A protein surface rich in glutamate and aspartate poses a difficult chemical problem. Its carboxylates are well hydrated, so a binder must repay the cost of displacing water with well-placed polar partners or buried nonpolar surface. The target here is one such acidic protein, a DUF4352 domain-containing protein from Planococcaceae, and the binder is a 67-residue minibinder with two helices.

Target sequence: MIKKWFAAGTIGAALTLSACGSDTTEVNEEQDTTASESVEETEEEVGEAEEEPAEEQAAEEETEESEAGKRSNPVAVGETKVVDITIFDNESNSYEGKAEITVNSVTRGEEAWEEIQSTNEFNEEPAEGHEYLMADVTATLVEAETEDYAWYVDAMNFSFIGSDGSPYDWTSVVVEPELNGEVYEGGTLDGKVVNMVKQDDPILLVFEDGNWDNVFFSTEE

Starting binder: MSKKKKRIKFLKKRFSFYYEDFRNAYEKFLKSIGDSKDSEKYEKKLVYLETKRRRLLRIMKRLKRFQ

Folding the sequences together gives this model.
Amino acid sequence: MIKKWFAAGTIGAALTLSACGSDTTEVNEEQDTTASESVEETEEEVGEAEEEPAEEQAAEEETEESEAGKRSNPVAVGETKVVDITIFDNESNSYEGKAEITVNSVTRGEEAWEEIQSTNEFNEEPAEGHEYLMADVTATLVEAETEDYAWYVDAMNFSFIGSDGSPYDWTSVVVEPELNGEVYEGGTLDGKVVNMVKQDDPILLVFEDGNWDNVFFSTEE
Amino acid sequence: MSKKKKRIKFLKKRFSFYYEDFRNAYEKFLKSIGDSKDSEKYEKKLVYLETKRRRLLRIMKRLKRFQ
């Protein structure tokens, strides 16, 4: 199975196409159907990466489970949260949908490293004073305005937020199964989301929904 | 900013991360060719590289749709 994915020309093609991430629009098979070429001008006017996290939450101590998902009341491990998502077609039209997200379990520290190392010997040891945190996530697309196009979801839909409220930089690691795929309405994707974090730092997993609002998940069982 | 513009900006950022990750993995793989005769270890190196390549290609495909 794995050997079939490995056409040597594919690696060369990927390297050649790497420049398209800069600003090039050469060689694309769908340029007539995309509206992106007409909107490439001003994409850099807001720093929306951390625009809407916390508010001055004074004393919200009692919340129902259906309202979980804020930093002060994150979704518990094992609990499912319905989130809004956006699906795009081949012409950059958007469709709304709803997905169910569950953090099924969390492994961290030496146990996580043993699994990560056993998955692939090229994975690197955690940096000094750090450890891996690995979450098993299930995502199900339960409602969508289209049956014909898939929702794309991967580990970069999640951020790792430390106890100081700051996000960790993304850590490159190979895990199996990784959270990475496309699902049509009714489909389910299971996979791991992993990052290197400071040892013993309490972590929240943050999903950015289709409206760019943050949904917070606990990693402590 | 529209949902489409925000999505494109996010995908470009994601592409940049995956592109660098793939390049690093590819260089590590090239340096490791010929230094291992263990077939299982060689296969794990290939899986490492293919995982990075698959992720990158998926992002590139989506970026092409929005251009």
């Amino acid at each position: 199975m794995i050997k079939k994915w490995f056409a040597a020309g594919t690696i060369g093609a990927a390297l050649t196409l790497s420049a398209c991430g800069s600003d090039t629009t050469e060689v694309n098979e769908e340029q007539d159907t995309t509206a992106s070429e007409s909107v490439e001008e001003t994409e850099e006017e807001v720093g929306e990466a951390e625009e809407e996290p916390a508010e001055e939450q004074a004393a919200e101590e009692e919340t129902e489970e259906s309202e979980a998902g804020k930093r002060s009341n994150p979704v518990a491990v094992g609990e499912t949260k319905v989130v809004d998502i956006t699906i795009f077609d081949n012409e950059s039209n958007s469709y709304e949908g709803k997905a169910e997200i569950t953090v099924n379990s969390v492994t961290r520290g030496e146990e996580a490293w043993e699994e990560i190392q056993s998955t692939n010997e090229f994975n690197e040891e955690p940096a000094e004073g750090h450890e891996y945190l690995m979450a098993d996530v299930t995502a199900t697309l339960v409602e969508a305005e289209t049956e014909d196009y898939a929702w794309y979801v991967d580990a970069m839909n999640f951020s790792f937020i430390g106890s100081d409220g700051s996000p960790y930089d993304w850590t490159s690691v190979v895990v199996e199964p990784e959270l990475n795929g496309e699902v049509y309405e009714g489909g389910t994707l299971d996979g791991k989301v992993v990052n290197m974090v400071k040892q013993d730092d309490p972590i929240l997993l943050v999903f950015e929904d289709g409206n760019w609002d943050n949904v917070f998940f606990s990693t402590e069982e | 900013m529209s949902k489409k513009k925000k999505r494109i900006k996010f995908l470009k950022k994601r592409f940049s991360f995956y592109y660098e990750d793939f390049r690093n993995a590819y260089e590590k793989f090239l340096k490791s060719i010929g230094d291992s005769k263990d077939s299982e270890k060689y296969e794990k190196k290939l899986v490492y590289l293919e995982t990075k390549r698959r992720r990158l290609l998926r992002i590139m495909k989506r970026l092409k749709r929005f251009q």

All structures and outcomes here come from computational prediction, with no experimental measurement. Each round applies several edits to the running best, initially the starting binder, which has no reliably modelled position on the target.

## Round 1

Arg7Trp and Phe17Leu in the first helix, with Arg54Trp and Ile59Gln in the second, give a poorer predicted binder. Two positive charges give way to bulky rings, which may suit an acidic target less well, but neither design docks convincingly enough to test that idea. The starting binder stays.

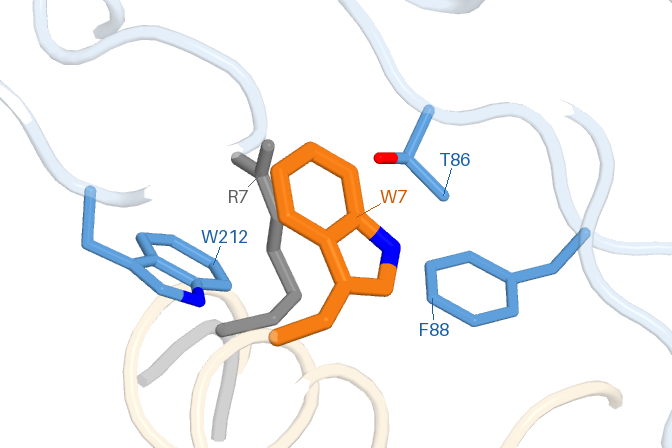
Arg7Trp with target Thr86, Phe88 and Trp212, showing the old side chain in gray, the new one in orange and target residues in blue. Each close-up shows one of several predicted models, with close polar atoms joined by dashes; the discussion ignores those that don't recur across predictions.

## Round 2

With Lys3Arg and Phe29Trp in the first helix and Arg55Ser and Arg58Ile in the second, the design underperforms in silico. Two more charges are gone, but the placement remains uncertain and offers no contacts to explain the result. The edits are dropped.

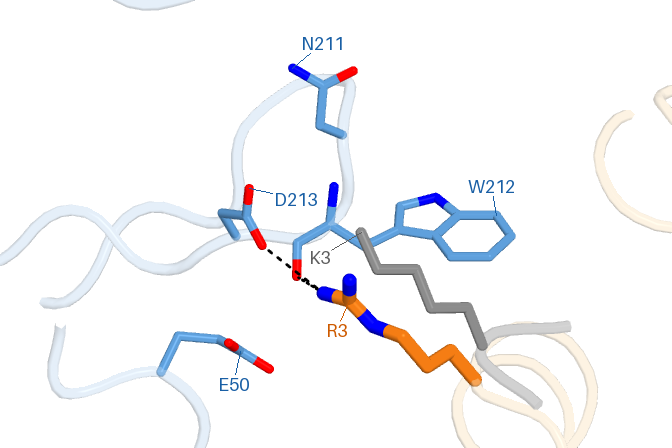
Lys3Arg with target Glu50, Asn211, Trp212 and Asp213, the old binder overlaid on the new pose.

## Round 3

The first-helix edits Arg14Tyr, Phe15Trp and Phe17Ile are predicted to weaken binding. One charge is removed and two hydrophobic side chains are reshaped, again without a trustworthy interface to interpret. The starting binder remains the running best.

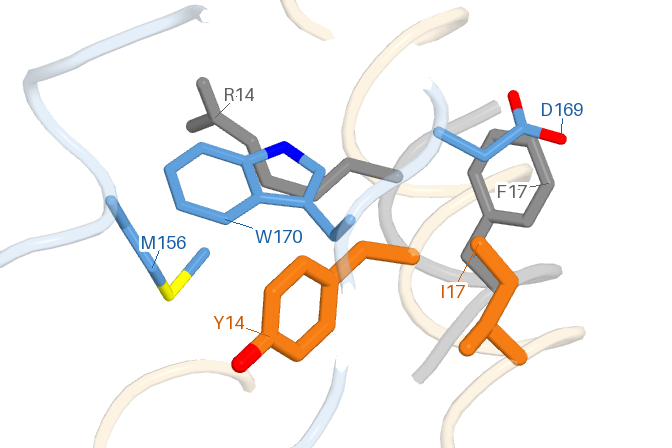
Arg14Tyr and Phe17Ile with target Met156, Asp169 and Trp170, the old binder overlaid on the new pose.

## Round 4

Lys41Arg, Ile59Val and Arg65Lys, all in the second helix, yield a far better predicted binder. A defined pose emerges, in which Arg41 forms a salt bridge with target Glu121. Lys65 hydrogen-bonds to the backbone of target Phe88 and, through its own backbone, to target Ser92, while Val59 has no consistent partner. Polar anchors at both ends of the helix may fix its position, although no edit can be credited alone. All three are carried forward.

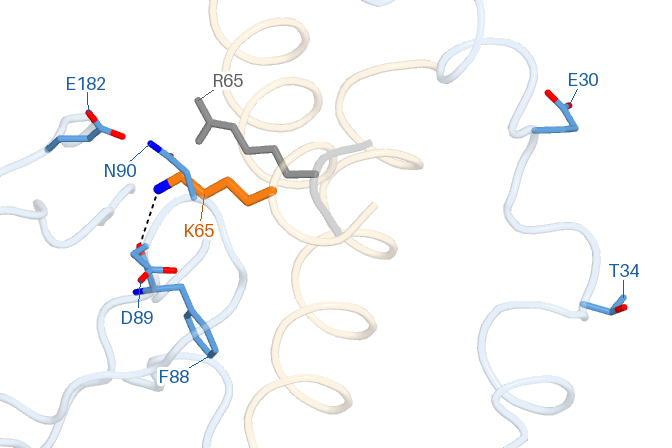
Arg65Lys with target residues including Phe88, Asp89, Asn90 and Glu182.

## Round 5

Lys5Glu and Tyr18Arg in the first helix, with Glu50Lys and Phe66Tyr in the second, leave predicted binding essentially unchanged. Arg18 still lies against target Met156 but lacks the tyrosine's hydrogen bond to target Asp154. Tyr66 only grazes target Phe88, whereas phenylalanine rested on both it and Ser92. Positions 5 and 50 have little or no contact either way. As the pose shifts, binder Lys3 reaches target Phe88 and several other contacts lapse, so the even outcome is hard to explain. Nothing is kept.

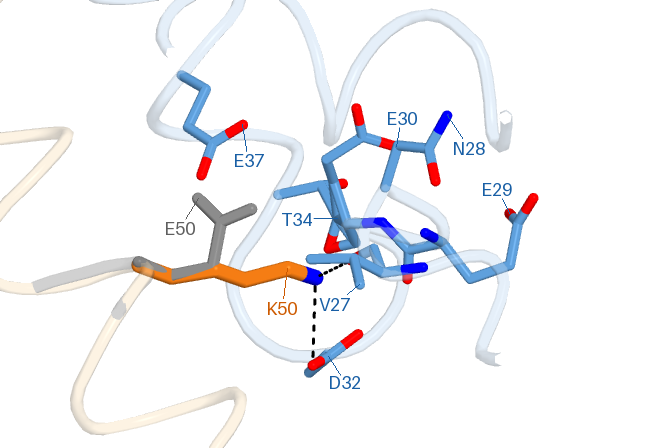
Glu50Lys with target residues including Asn28, Glu29 and Glu30, the old binder overlaid on the new pose.

## Round 6

The variant carrying Ile8Leu in the first helix and Lys44Leu in the second is predicted to bind more weakly. Position 8 stays off the interface. Leu44 keeps the backbone hydrogen bond to target Asn120 and adds contact with target Glu121 and Phe122. However, the binder shifts, its Lys65 and Phe66 lose target Phe88, and its Phe17 loses target Thr171. The local gain perhaps costs more elsewhere, and both edits are discarded.

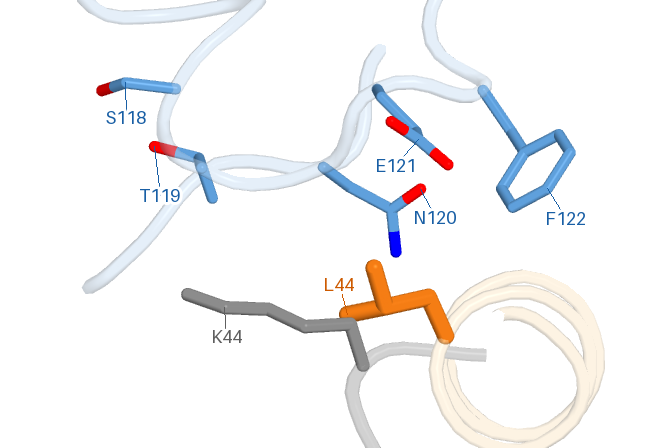
Lys44Leu with target residues including Asn120, Glu121 and Phe122.

## Round 7

Tyr19Thr and Arg23Lys, a turn apart in the first helix, produce a much poorer predicted binder. The original side chains lie against target Leu15 and Ile11 respectively, in a hydrophobic stretch near the target's N-terminus. The smaller replacements may cover it less well, but the variant cannot be placed reliably. The round 4 design stands.

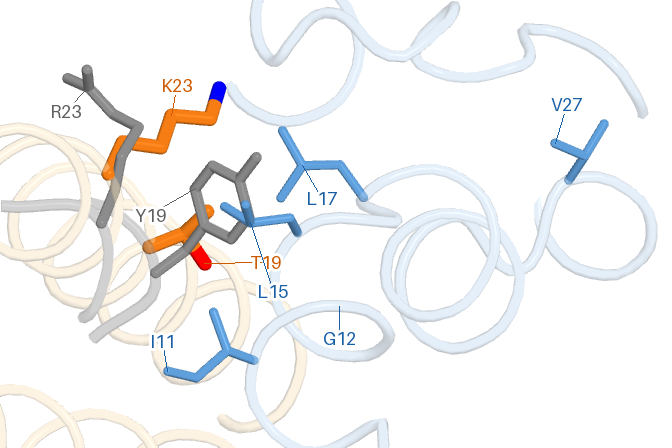
Tyr19Thr and Arg23Lys with target residues including Ile11, Leu15 and Leu17.

## Round 8

With Arg14Lys and Lys28Arg in the first helix, the design outperforms the running best in silico. Lys14 preserves the arginine's salt bridge to target Asp154, hydrogen bond to Asn157 and contact with Met156, and now also nestles against Asp154. Arg28 retains the salt bridge to target Glu124 and adds a hydrogen bond to the backbone of target Phe122, as its multi-donor guanidinium allows. The pose adjusts, bringing binder Phe10 onto target Trp212. Keeping each charge while changing its geometry plausibly refines the fit, and both edits are adopted.

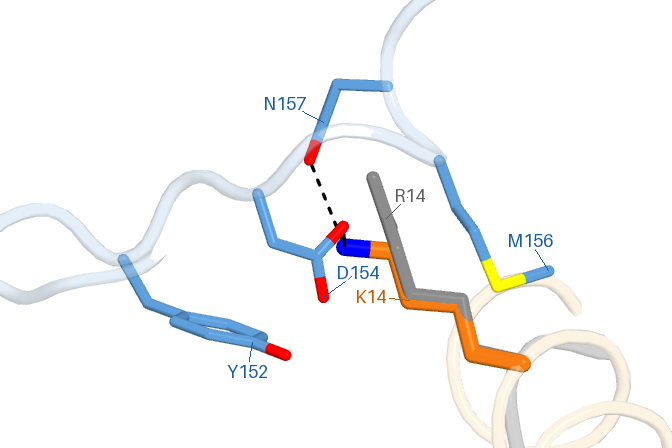
Arg14Lys with target Tyr152, Asp154, Met156 and Asn157.

## Round 9

Predicted binding is far weaker after Arg7Ile and Lys14Tyr in the first helix and Val47Thr in the second. In the running best, Arg7 rests on target Phe88, Lys14 pairs with target Asp154, and Val47 merely brushes target Asn120. The variant has no dependable pose. Since tyrosine cannot form a salt bridge, position 14 is a reasonable suspect, though not an isolated one. The edits are set aside.

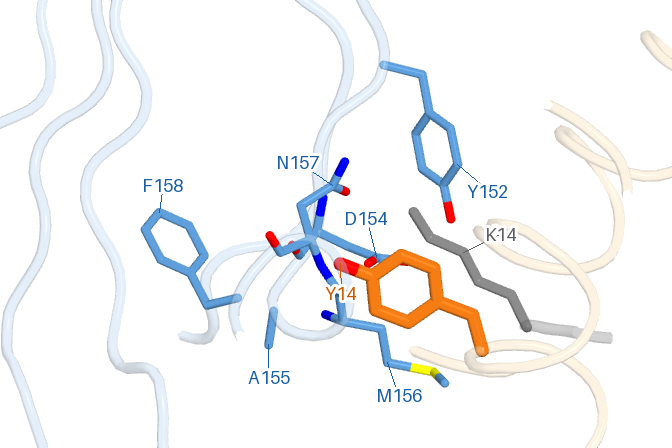
Lys14Tyr with target residues including Asp154, Met156 and Asn157, the variant overlaid on the earlier pose.

## Round 10

Lys3Asp and Lys4Asp in the first helix, with Lys45Arg in the second, give a comparable predicted binder. Asp3 loses the salt bridge to target Glu96, and Asp4 trades contact with target Ser92 for a glancing one with Ser94. Arg45 lies on target Phe122, as lysine did. In the shifted pose binder Phe10 leaves target Trp212, while binder Arg7 gains target Thr86 and Gly210, possibly compensating. The two N-terminal charges appear dispensable in this combination, but the running best is unchanged.

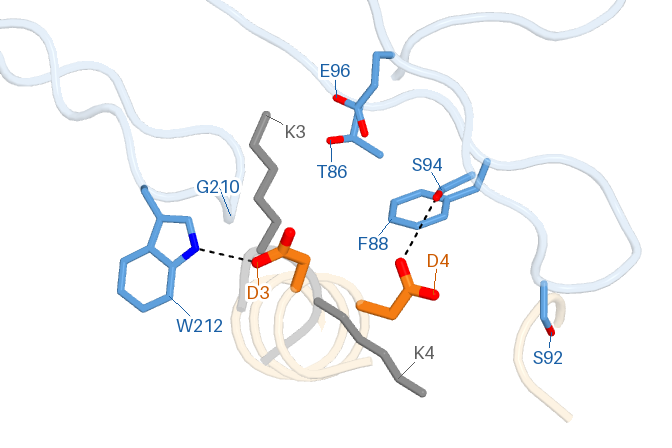
Lys3Asp and Lys4Asp with target residues including Ser92, Ser94 and Glu96.

## Round 11

Val47Asn, Thr51His and Lys52Tyr, midway along the second helix, underperform by a wide margin in silico. Position 47 still skims target Asn120, and His51, like threonine, meets target Val174. Tyr52 also reaches Val174, and its hydrogen bond to target Ser172 now goes to the backbone. The pose moves and binder Tyr48 loses target Asn123. Two new rings may crowd this loop, although the contacts hardly account for so large a loss. None is retained.

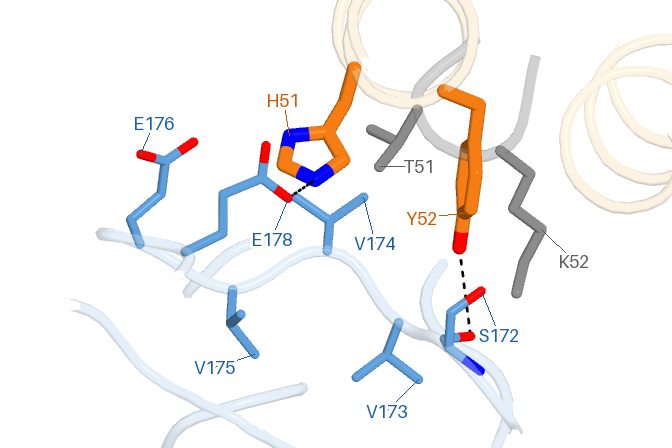
Thr51His and Lys52Tyr with target residues including Ser172, Val173 and Val174.

## Round 12

Lys14Tyr in the first helix, combined with Leu57Ser, Arg58Leu and Arg62Asn in the second, is predicted to bind much more weakly. No credible pose survives. Leu57 had no regular partner, but the other edits remove Lys14's salt bridge to target Asp154, Arg58's hydrogen bonds to target Asn180, and Arg62's salt bridge to target Glu182 and contact with Tyr152. Losing three polar anchors together probably explains the decline, and the variant is abandoned.

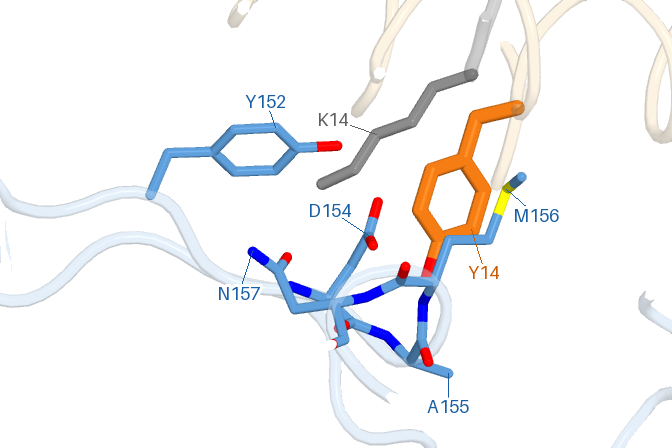
Lys14Tyr with target residues including Tyr152, Asp154 and Asn157, the variant overlaid on the earlier pose.

## Round 13

A far poorer predicted binder results from Lys6Trp, Phe10Ile and Phe22Tyr in the first helix. Trp6 gives up lysine's contact with target Trp212. Ile10 only brushes target Trp170, whereas phenylalanine covered target Asn157 and Trp212. Tyr22 newly reaches target Ile11 and Ala14, but the displaced binder loses backbone hydrogen bonds from Arg28 to target Phe122 and from Arg58 to target Asn180. These losses seem to outweigh the gain, and the edits go no further.

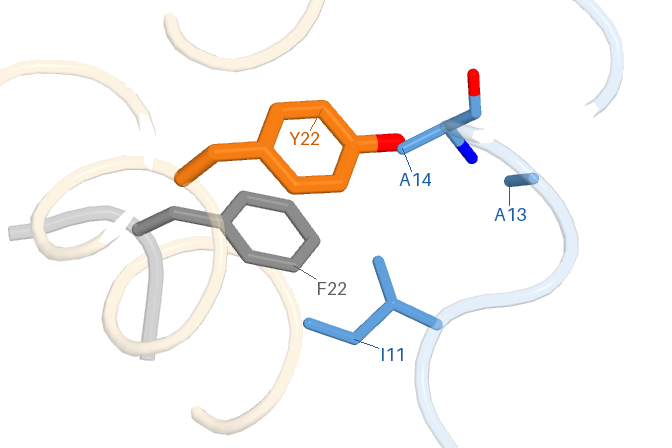
Phe22Tyr with target Ile11, Ala13 and Ala14.

## Round 14

Leu11Tyr in the first helix and Arg62His in the second sharply weaken predicted binding. Both original residues lean on target Tyr152, and Arg62 also pairs with target Glu182. Histidine is shorter and mostly neutral, so it is unlikely to sustain that salt bridge, though the variant's placement is too uncertain to confirm this. The round 8 design remains the running best.

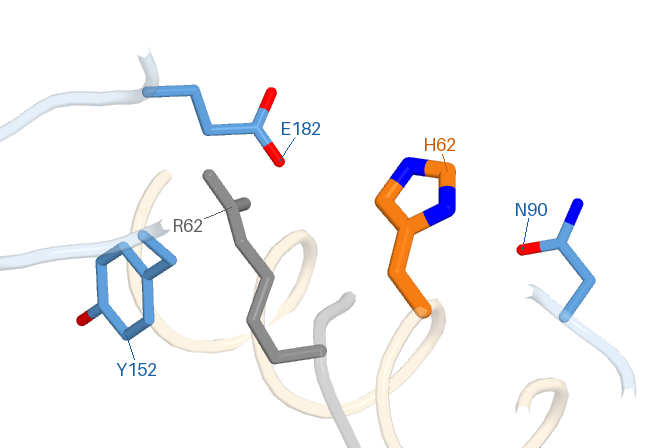
Arg62His with target Asn90, Tyr152 and Glu182, the variant overlaid on the earlier pose.

## Round 15

With Leu11Arg in the first helix and Arg62Ile and Phe66Leu in the second, the binder underperforms in silico. All three positions disengage, giving up target Tyr152, Glu182, Phe88 and Ser92. The shifted binder brings Phe10 and Lys14 against target Trp170 but loses further contacts, including Lys3's salt bridge to target Glu96. Like asparagine and histidine, isoleucine at position 62 lacks the long cationic reach that this site appears to favor. The edits are rejected.

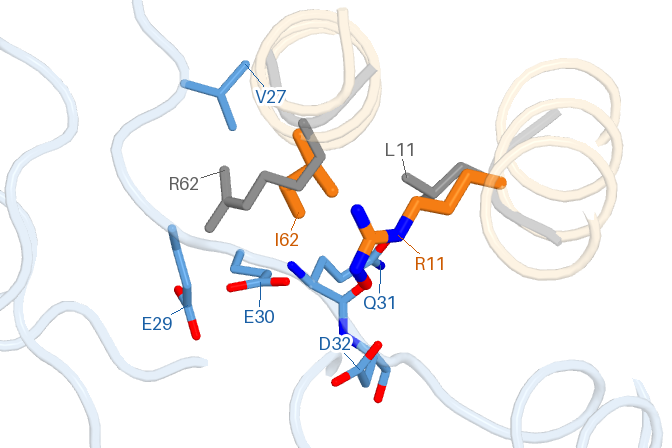
Arg62Ile and Leu11Arg with target residues including Glu29, Glu30 and Asp32, the old binder overlaid on the new pose.

## Round 16

Lys6Met and Phe22Ser in the first helix, with Thr51Tyr in the second, make a much poorer predicted binder. Met6 keeps the contact with target Trp212, and position 22 touches nothing consistently before or after. Tyr51 extends beyond target Val174 to Val173 and Glu178, hydrogen-bonding to the Val173 backbone. Binder Arg55 loses its own bond to that backbone, and binder Arg58 loses its bond to the backbone of target Asn180. As with histidine, a ring at position 51 may disturb its neighbors. The running best holds.

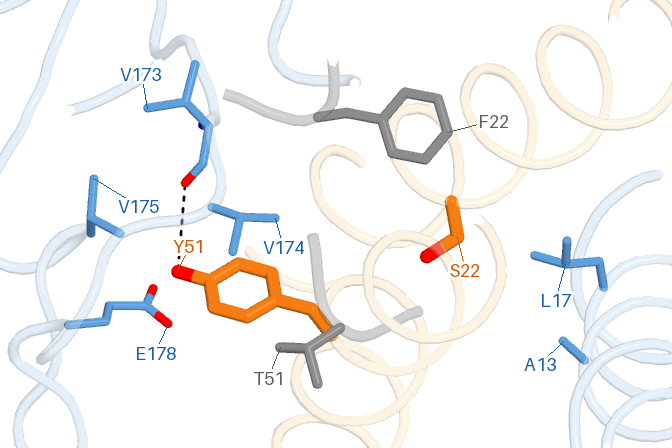
Thr51Tyr and Phe22Ser with target residues including Leu17, Val173, Val174 and Glu178.

## Round 17

The design with Lys6Arg, Arg7Tyr and Phe17Thr in the first helix and Lys44Ala in the second is predicted to bind more weakly. Arg6 adds a salt bridge to target Glu208, and Tyr7 stays on target Phe88. Thr17 keeps target Met156 and Trp170 but loses Thr171 and Ser172. Ala44 forfeits target Phe122 and the backbone hydrogen bond to Asn120. The binder adopts a different pose, which makes blame hard to assign, and nothing is carried forward.

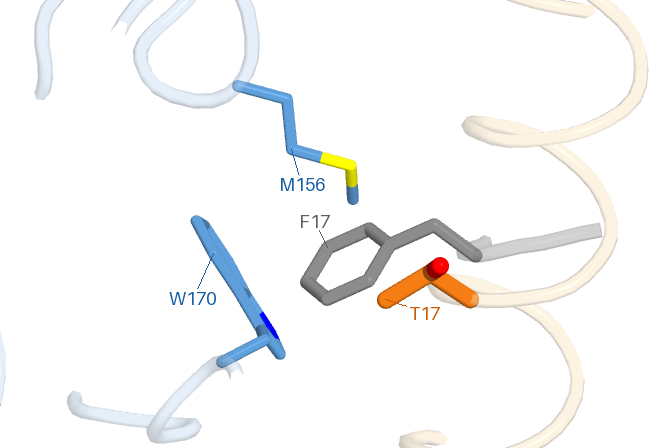
Phe17Thr with target Met156 and Trp170, the old binder overlaid on the new pose.

## Round 18

Phe17Val in the first helix, with Lys45Leu, Leu49Asn and Lys64Arg in the second, is predicted to bind more tightly. Val17 keeps the same two partners as threonine did, target Met156 and Trp170, so the ring is evidently dispensable here. Leu45 offers target Phe122 a wholly nonpolar side chain, while positions 49 and 64 remain off the interface. As the pose shifts, binder Arg7 gains a salt bridge and a hydrogen bond to target Asp209, and binder Met1 reaches target Trp212 as Phe10 leaves it. Binder Lys13 and Tyr48 each lose a contact too. The gains may outweigh these losses, and all four edits are kept.

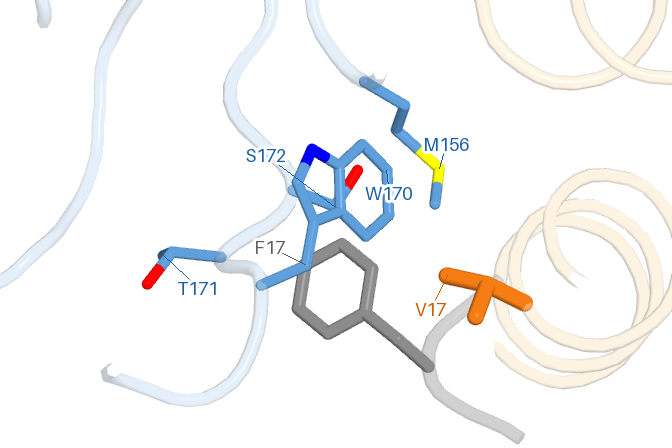
Phe17Val with target Met156, Trp170, Thr171 and Ser172.

## What the predictions favor

The overall best design combines the edits of rounds 4, 8 and 18. It has a confidently modelled interface and is a far better predicted binder than the starting sequence.

Final binder: MSKKKKRIKFLKKKFSVYYEDFRNAYERFLKSIGDSKDSERYEKLLVYNETKRRRLLRVMKRLRKFQ

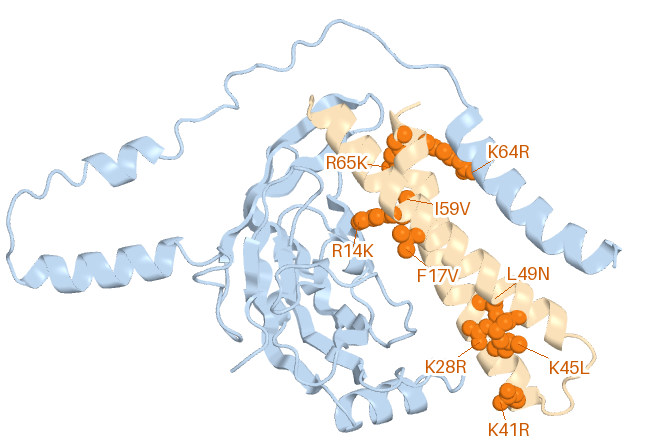
The final complex, with the target in pale blue, the binder in pale orange and side chains that differ from the start as orange spheres.

The predictions favor long, positively charged side chains placed against particular target carboxylates. Binder Arg7 pairs with Asp209, Lys14 with Asp154, Arg41 with Glu121, Arg55 with Glu178 and Arg62 with Glu182, while binder Arg58 hydrogen-bonds to target Asn180. Placement seems to matter more than net charge, since positions 3 and 4 tolerate reversal.

Between these anchors, the models favor nonpolar or aromatic cover. Binder Leu11 and Val59 meet target Tyr152, Val17 and Tyr18 meet target Met156 and Trp170, Leu45 and Tyr48 meet target Phe122, and Phe66 meets target Phe88. Binder Phe10 lies over target Asn157 and the loop around Asp209, and a small residue such as Thr51 suits target Val174.

Because edits always come in groups, the cautions are inferences. The predictions argue against removing the charge at binder positions 7, 14, 58 or 62, introducing a ring at 51, or shrinking Tyr19 and Arg23 together. They also disfavor gaining a local contact at the price of displacing anchors elsewhere.